User: I have an antibody Fv designed against the bacterial ribosomal silencing factor RsfS. How does it sit?

Target: MMQAQALLDLVKGTLLDSKGRDVHVLDVQKLTDITDFMVIVSGTSNVHIRSMTEKLVEAMHKQNLRPMGVEGTDPGDWVLIDCGDVVVHLMRPQTRDFYSLEKLWYSGKASDVLNV

Starting design: VH: QVQLVQSGAEVKKPGASVKVSCKASGYLFNFYIISWVRQAPGQGIEWMGWINPLIDDTNYAQKVQGRVTMTTDRSTSTAYMDLRSLRSDDTAVYYCARDDPSALGGGISLSAMGVWGQGTTVTVSS VL: DVVMTQSPLSLPVTLGQPASISCRSSQSLVYSQGNNLLNWFQQRPGQSPRRLIYKASNRDSGVPDRFSGSGSGTDFTLKISRVEAEDVGFYYCMQYLQLPYTFGGGTKVEIK

Folding the sequences together gives this model.
Amino acid sequence: MMQAQALLDLVKGTLLDSKGRDVHVLDVQKLTDITDFMVIVSGTSNVHIRSMTEKLVEAMHKQNLRPMGVEGTDPGDWVLIDCGDVVVHLMRPQTRDFYSLEKLWYSGKASDVLNV
Amino acid sequence: QVQLVQSGAEVKKPGASVKVSCKASGYLFNFYIISWVRQAPGQGIEWMGWINPLIDDTNYAQKVQGRVTMTTDRSTSTAYMDLRSLRSDDTAVYYCARDDPSALGGGISLSAMGVWGQGTTVTVSS
Amino acid sequence: DVVMTQSPLSLPVTLGQPASISCRSSQSLVYSQGNNLLNWFQQRPGQSPRRLIYKASNRDSGVPDRFSGSGSGTDFTLKISRVEAEDVGFYYCMQYLQLPYTFGGGTKVEIK
Repeated sequence: MMQAQALLDLVKGTLLDSKGRDVHVLDVQKLTDITDFMVIVSGTSNVHIRSMTEKLVEAMHKQNLRPMGVEGTDPGDWVLIDCGDVVVHLMRPQTRDFYSLEKLWYSGKASDVLNV
Repeated sequence: QVQLVQSGAEVKKPGASVKVSCKASGYLFNFYIISWVRQAPGQGIEWMGWINPLIDDTNYAQKVQGRVTMTTDRSTSTAYMDLRSLRSDDTAVYYCARDDPSALGGGISLSAMGVWGQGTTVTVSS
Repeated sequence: DVVMTQSPLSLPVTLGQPASISCRSSQSLVYSQGNNLLNWFQQRPGQSPRRLIYKASNRDSGVPDRFSGSGSGTDFTLKISRVEAEDVGFYYCMQYLQLPYTFGGGTKVEIK
């Protein structure tokens, strides 16, 4: 069993080695008990996003871990990977910029999320 | 296949409550917002509210505020809408629908309500 | 609340001919980067709604290319280039810029 911080380090390292851009880590432990960290990363193309996804799944398998789910949206400009204690969003920059501007925090829960 | 399957039709008297279920399958339930809407006979569509299973946050339309409770059961991937103090004008078909993932708890979606349940007819009559 | 107004309310069309449905919002639906947060839904008789178009002009997967959406700001149009018998039903626009999500009153498309 891998601790959440070790899993986060594996995910971050794999995404950076796969040329992921603008990796942001959000600590969501105060917001939910479903996962500990959310990682958001940009890919330069749908093919790049798929490549990063495959490499992350492979890196997990080498540690005898399996994602709980992988959902690539067709046409693949946004992929969600549930690694358990870490959830990864792989996004095209345009999709990601849209969501960054949509941090409308009408409850204040999102304002408690810290980059790590 | 992504599916939302709702509970069966209900007949209720004014003043009663109804609880409609929406069982999700084929996707990562905890990471997608579920909206609830209703459609009165021969009428348009009215949004009632939503629930974000990731953070257990809800937002209710003002017209039903105070009478509605939306919940989820993560273990069965099921969303519930409980409407209390029913009136005859609550007679409608109730739908659940799935939005985009809401990883950050935001209120705005890139593409709202992309997958719909089959609907649950609720009839309120004396 | 954002008020959504559809016209016409009833649209009889001849098979194979184009159809056009208008949707107007009481406020601009433009969000960041020029994105218009407006969806179009089709509801065939006896069925639940199905999303056809998101962000005003993006066709959903599996939606025939005879359907197209256009417009920005407050004025939006859904077009069916050549109406087929299976296109009969109600069509709704919906804004999702603000909560509550609000729908147009609907347009009934039928074959004359």

Advisor: The structures and binding effects described here are all computed, not measured. Numbering runs sequentially along each chain.

VH L28 and F31 in CDR-H1 lie against the target's strands around E71, L80 and D82. VH N30, L54 and framework R74 meet the target's L31–T35 loop. CDR-H3 reaches target W78, Y99 and W105, while VL Y31, N35 and L37 gather around target F98, on a helix.

User: What does VH S109T in CDR-H3 do?

Advisor: Predicted binding is unchanged. Serine grazes target F98 and Y99, and threonine grazes only F98, so the extra methyl seems to find little to grip. The starting design remains the current lead.

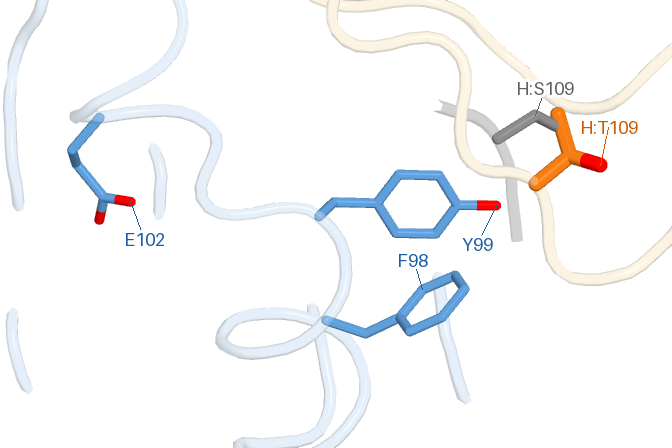
VH S109T near target F98, Y99 and E102, with the old side chain gray, the new one orange and target residues blue. Each close-up shows one of several predicted models, with close polar atoms joined by dashes; only those that persist from model to model count as bonds in the text.

User: And VH D57S in CDR-H2?

Advisor: It is predicted to be tolerated, without gain. Aspartate only brushes target Y106 and S107, and serine makes no lasting contact, suggesting that the charge contributes little.

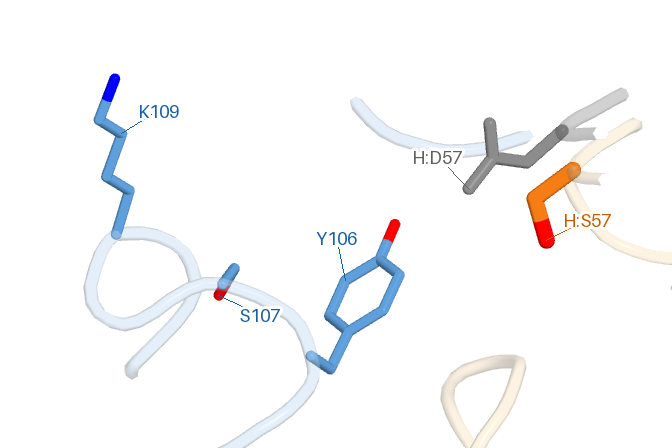
VH D57S with target Y106, S107 and K109.

User: What about VL Q33G in CDR-L1?

Advisor: This mutation leaves predicted binding about the same. Glutamine skims target Q94 and D97, while glycine skims D97 alone. Such a peripheral side chain appears dispensable.

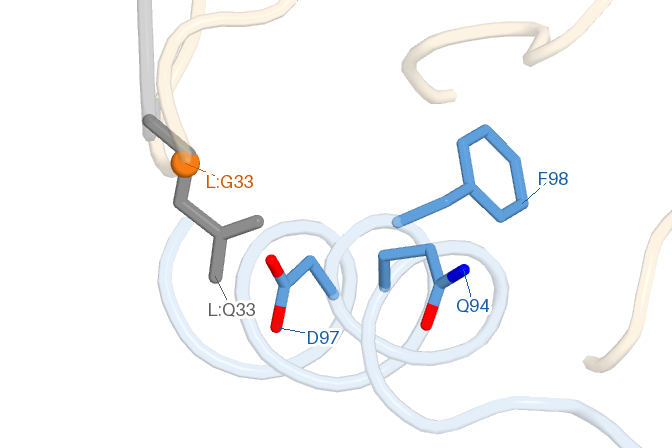
VL Q33G with target Q94, D97 and F98.

User: How does VH G107S in CDR-H3 fare?

Advisor: Predicted binding is essentially unchanged. Glycine's faint contacts with target E102 and L104 disappear, and the serine hydroxyl finds no steady target partner.

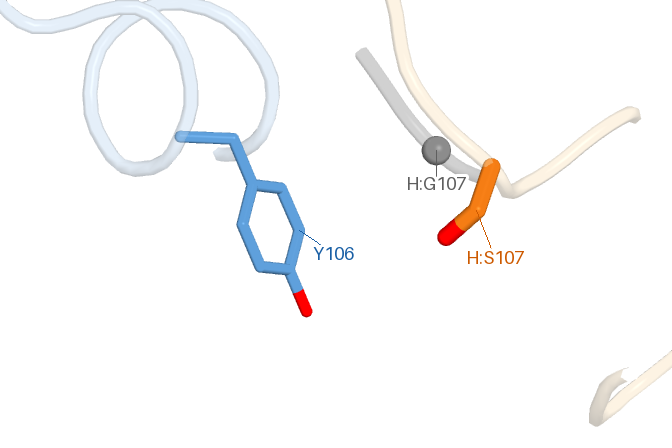
VH G107S with target Y106.

User: What happens with VH L28H/VL Y31Q, in CDR-H1 and CDR-L1?

Advisor: The pair is predicted to diminish binding sharply. In the current lead, VH L28 rests against target G69, E71 and L80, with a backbone hydrogen bond to E71, and VL Y31 covers target F98 and L101. The variant cannot be placed reliably on the target. Both replacements are more polar and may spoil hydrophobic packing, but their effects cannot be separated.

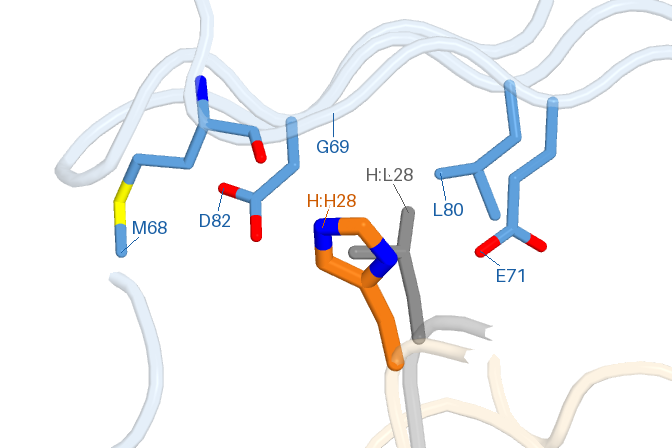
VH L28H with target M68, G69, E71, L80 and D82.

User: And VH N30D/D57T, in CDR-H1 and CDR-H2?

Advisor: Predicted binding is greatly reduced, and no dependable pose emerges. VH N30 normally leans on target I34, whereas VH D57 is marginal. Since serine is tolerated at 57, N30D is the likelier cause, perhaps because it puts negative charge near hydrophobic I34 and acidic target D33. This variant does not isolate it, though.

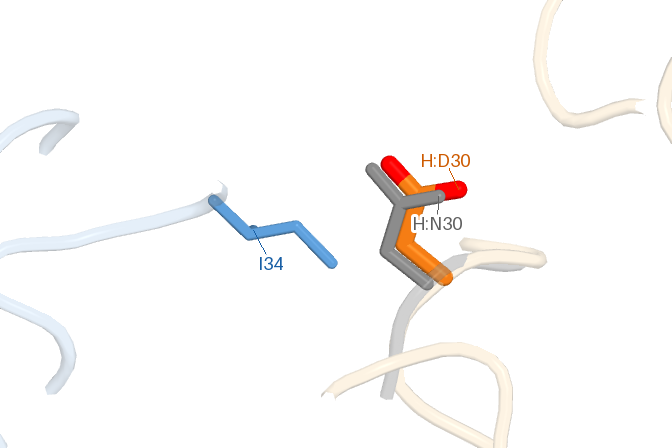
VH N30D with target I34.

User: What about VH Y27S/D57N, in the same loops?

Advisor: The combination is predicted to be tolerated. Tyrosine only grazes target E71, while serine hydrogen-bonds to the backbone of target M68. VH N57 has no steady contact. The pose shifts: VH L28 gains target V70 but loses its backbone bond to E71, which now forms a salt bridge with VH R98. These exchanges may cancel out, and the current lead stays.

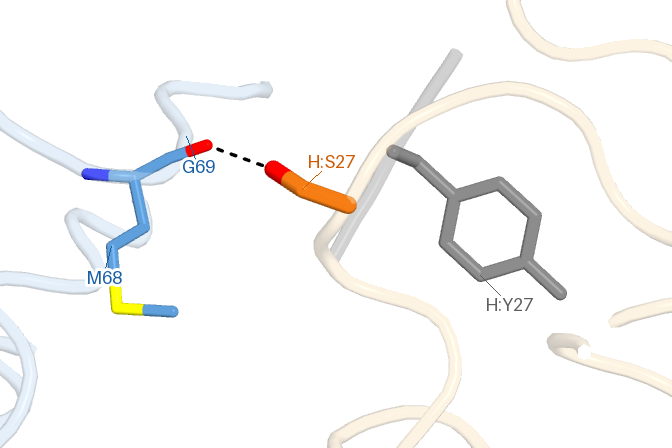
VH Y27S with target M68 and G69, the old binder laid onto the new pose.

User: What does VH L28K do alone?

Advisor: It is predicted to be severely damaging. Leucine's fit against target G69, E71 and L80 gives way to an uncertain pose. Although the acidic target residues E71 and D82 might seem to invite lysine, this spot apparently prefers a branched, nonpolar side chain.

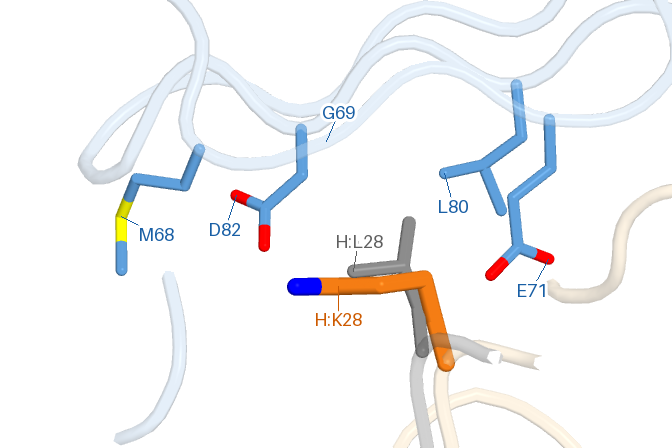
VH L28K with target M68, G69, E71, L80 and D82.

User: And VH Y27E/L28D in CDR-H1?

Advisor: Predicted binding is heavily reduced, with no trustworthy pose. The variant replaces the packing leucine and puts acids where both original residues touch target E71, so repulsion is plausible. Y27E may contribute, but histidine, lysine and aspartate at VH 28 all accompany large predicted losses, pointing to the missing leucine.

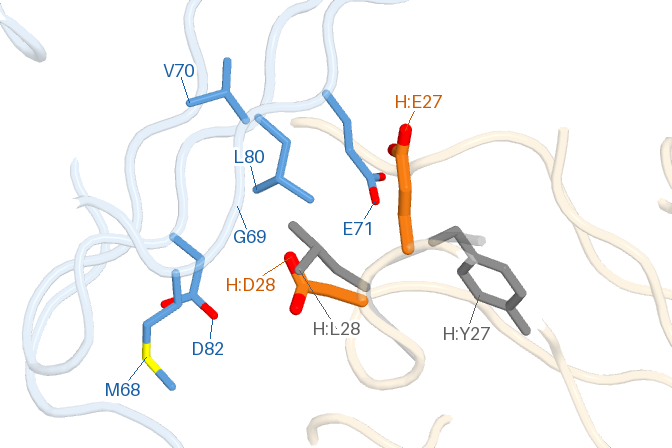
VH Y27E/L28D with target M68, G69, V70, E71, L80 and D82, the variant laid onto the earlier design's pose.

User: How about VH I108P in CDR-H3?

Advisor: Proline is predicted to be tolerated. Isoleucine lies against target E102, and proline meets target F98 instead. The loop seems to accept the stiffer backbone, trading partners without net gain.

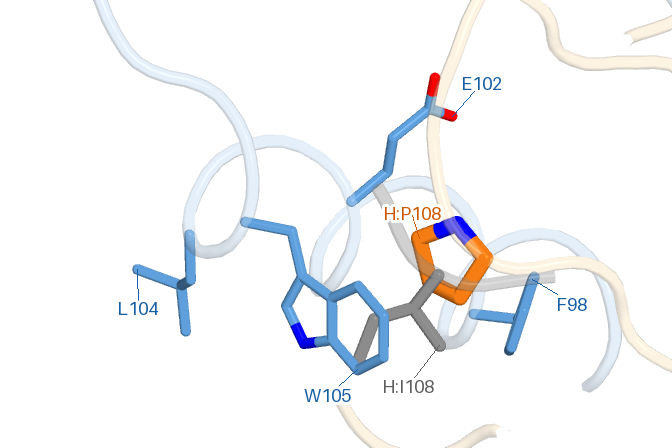
VH I108P with target F98, E102, L104 and W105.

User: And VH P53L in CDR-H2?

Advisor: This mutation is predicted to diminish binding. Both residues only brush target I34, so the contacts do not explain it. Proline may help hold the loop's shape. The starting design is still the current lead.

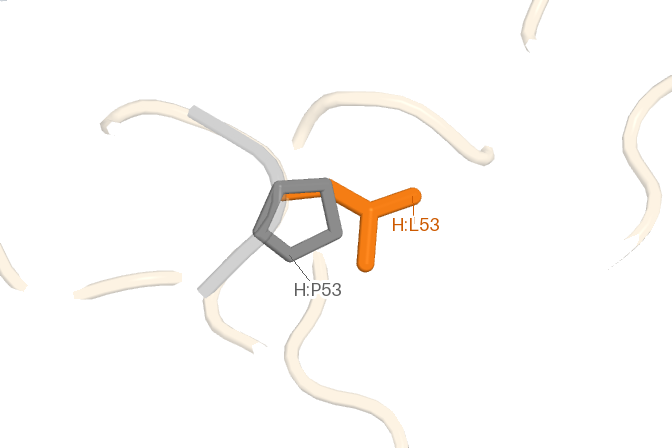
VH P53L, with no target residue close enough to be drawn.

User: What about its neighbor, VH L54F?

Advisor: It is predicted to boost binding. Phenylalanine keeps leucine's backbone hydrogen bond to target T32 and its packing against T32 and I34, while exchanging M38 for T35. The broader ring probably covers this target loop better. This variant becomes the current lead.

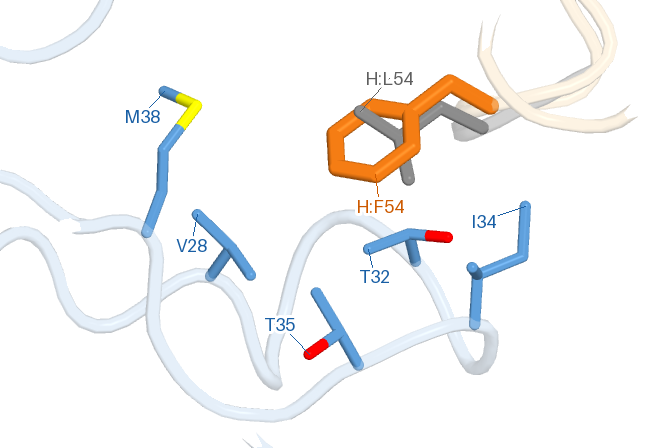
VH L54F with target V28, T32, I34, T35 and M38.

User: On that background, what does VH D100S/VL Q33E do, in CDR-H3 and CDR-L1?

Advisor: Predicted binding is improved. In the L54F design, VH D100 only grazes target Y99, and VL Q33 skims target Q94 and D97. Neither replacement touches the target steadily, but the pose shifts and VH F54 gains target W105. The benefit may come from that repositioning, and neither mutation can be credited alone. Both carry forward into the current lead.

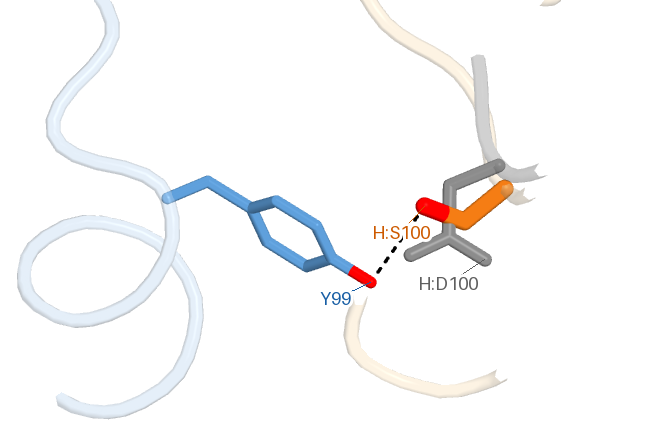
VH D100S with target Y99.

User: And VH A103D/VL L37G, also in CDR-H3 and CDR-L1?

Advisor: Together they are predicted to be damaging. VH A103 lightly touches target H89, L101 and W105, whereas aspartate presses against target Y99. VL 37 has no steady contact before or after. As the pose shifts, VH F54 loses target W105, and VH L110 swaps its packing against target Y99 for T95. Charge may disturb this largely hydrophobic patch, or glycine may loosen CDR-L1. Neither mutation is kept.

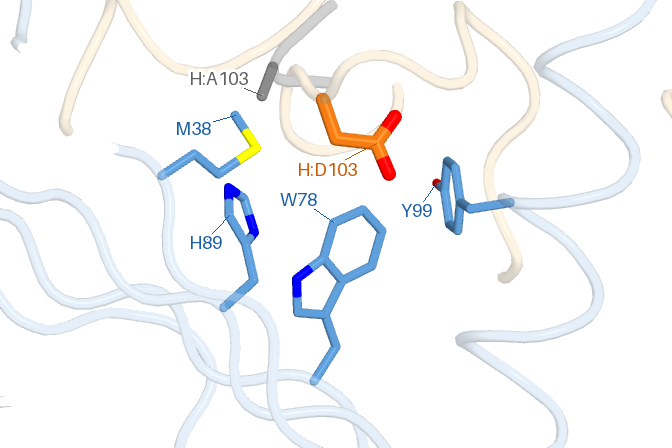
VH A103D with target M38, W78, H89 and Y99.

User: What does VL N35Y in CDR-L1 do?

Advisor: It is predicted to be advantageous. In the current lead, asparagine no longer holds any steady target contact, while tyrosine reaches target F98. Its larger ring probably bridges the gap with aromatic packing. This variant becomes the current lead.

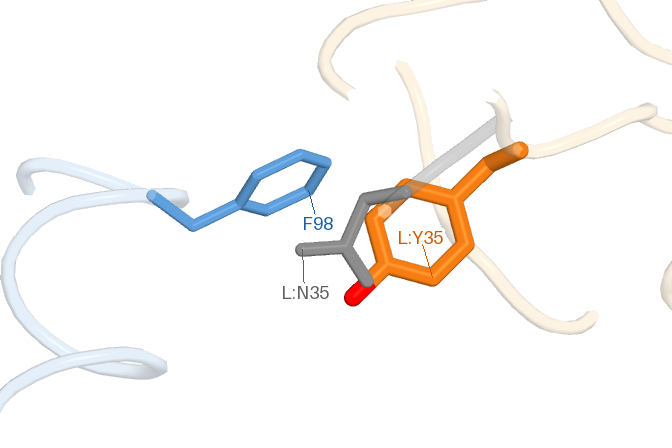
VL N35Y with target F98.

User: Which design is best overall?

Advisor: The one carrying VH L54F/D100S and VL Q33E/N35Y. Its predicted binding is greatly improved over the start, and its interface is modelled with confidence.

Final design: VH: QVQLVQSGAEVKKPGASVKVSCKASGYLFNFYIISWVRQAPGQGIEWMGWINPFIDDTNYAQKVQGRVTMTTDRSTSTAYMDLRSLRSDDTAVYYCARDSPSALGGGISLSAMGVWGQGTTVTVSS VL: DVVMTQSPLSLPVTLGQPASISCRSSQSLVYSEGYNLLNWFQQRPGQSPRRLIYKASNRDSGVPDRFSGSGSGTDFTLKISRVEAEDVGFYYCMQYLQLPYTFGGGTKVEIK

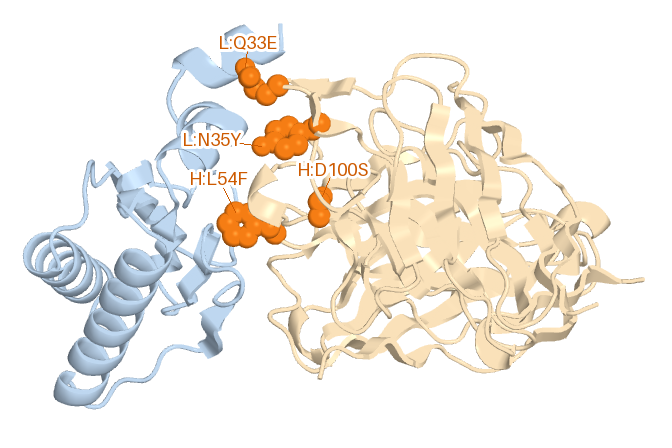
The whole final complex, with the target pale blue, the binder pale orange and side chains that differ from the start as orange spheres.

User: So what does this target want from a binder?

Advisor: The predictions favor nonpolar and aromatic side chains across its strands, loop and helices. On the strands, they favor leucine at VH 28, against target G69, E71 and D82. Beside it, VH F31 covers target I34, L80 and V87, and VH Y32 meets E71. At the target loop, they favor phenylalanine at VH 54, spanning T32, I34, T35 and M38 and reaching W105.

Target F98 suits aromatic partners, here VL Y31 and Y35. In CDR-H3, nonpolar VH P101, A103, L104 and L110 cover target W78, F98, Y99 and L101. VH 57, 107, 108 and 109 accept the changes tried without predicted gain.

The predictions argue against charged or polar replacements at VH 28 and against leucine in place of VH P53. Less certainly, because these come only in pairs, they discourage aspartate at VH 30 or 103, glutamine at VL 31 and glycine at VL 37.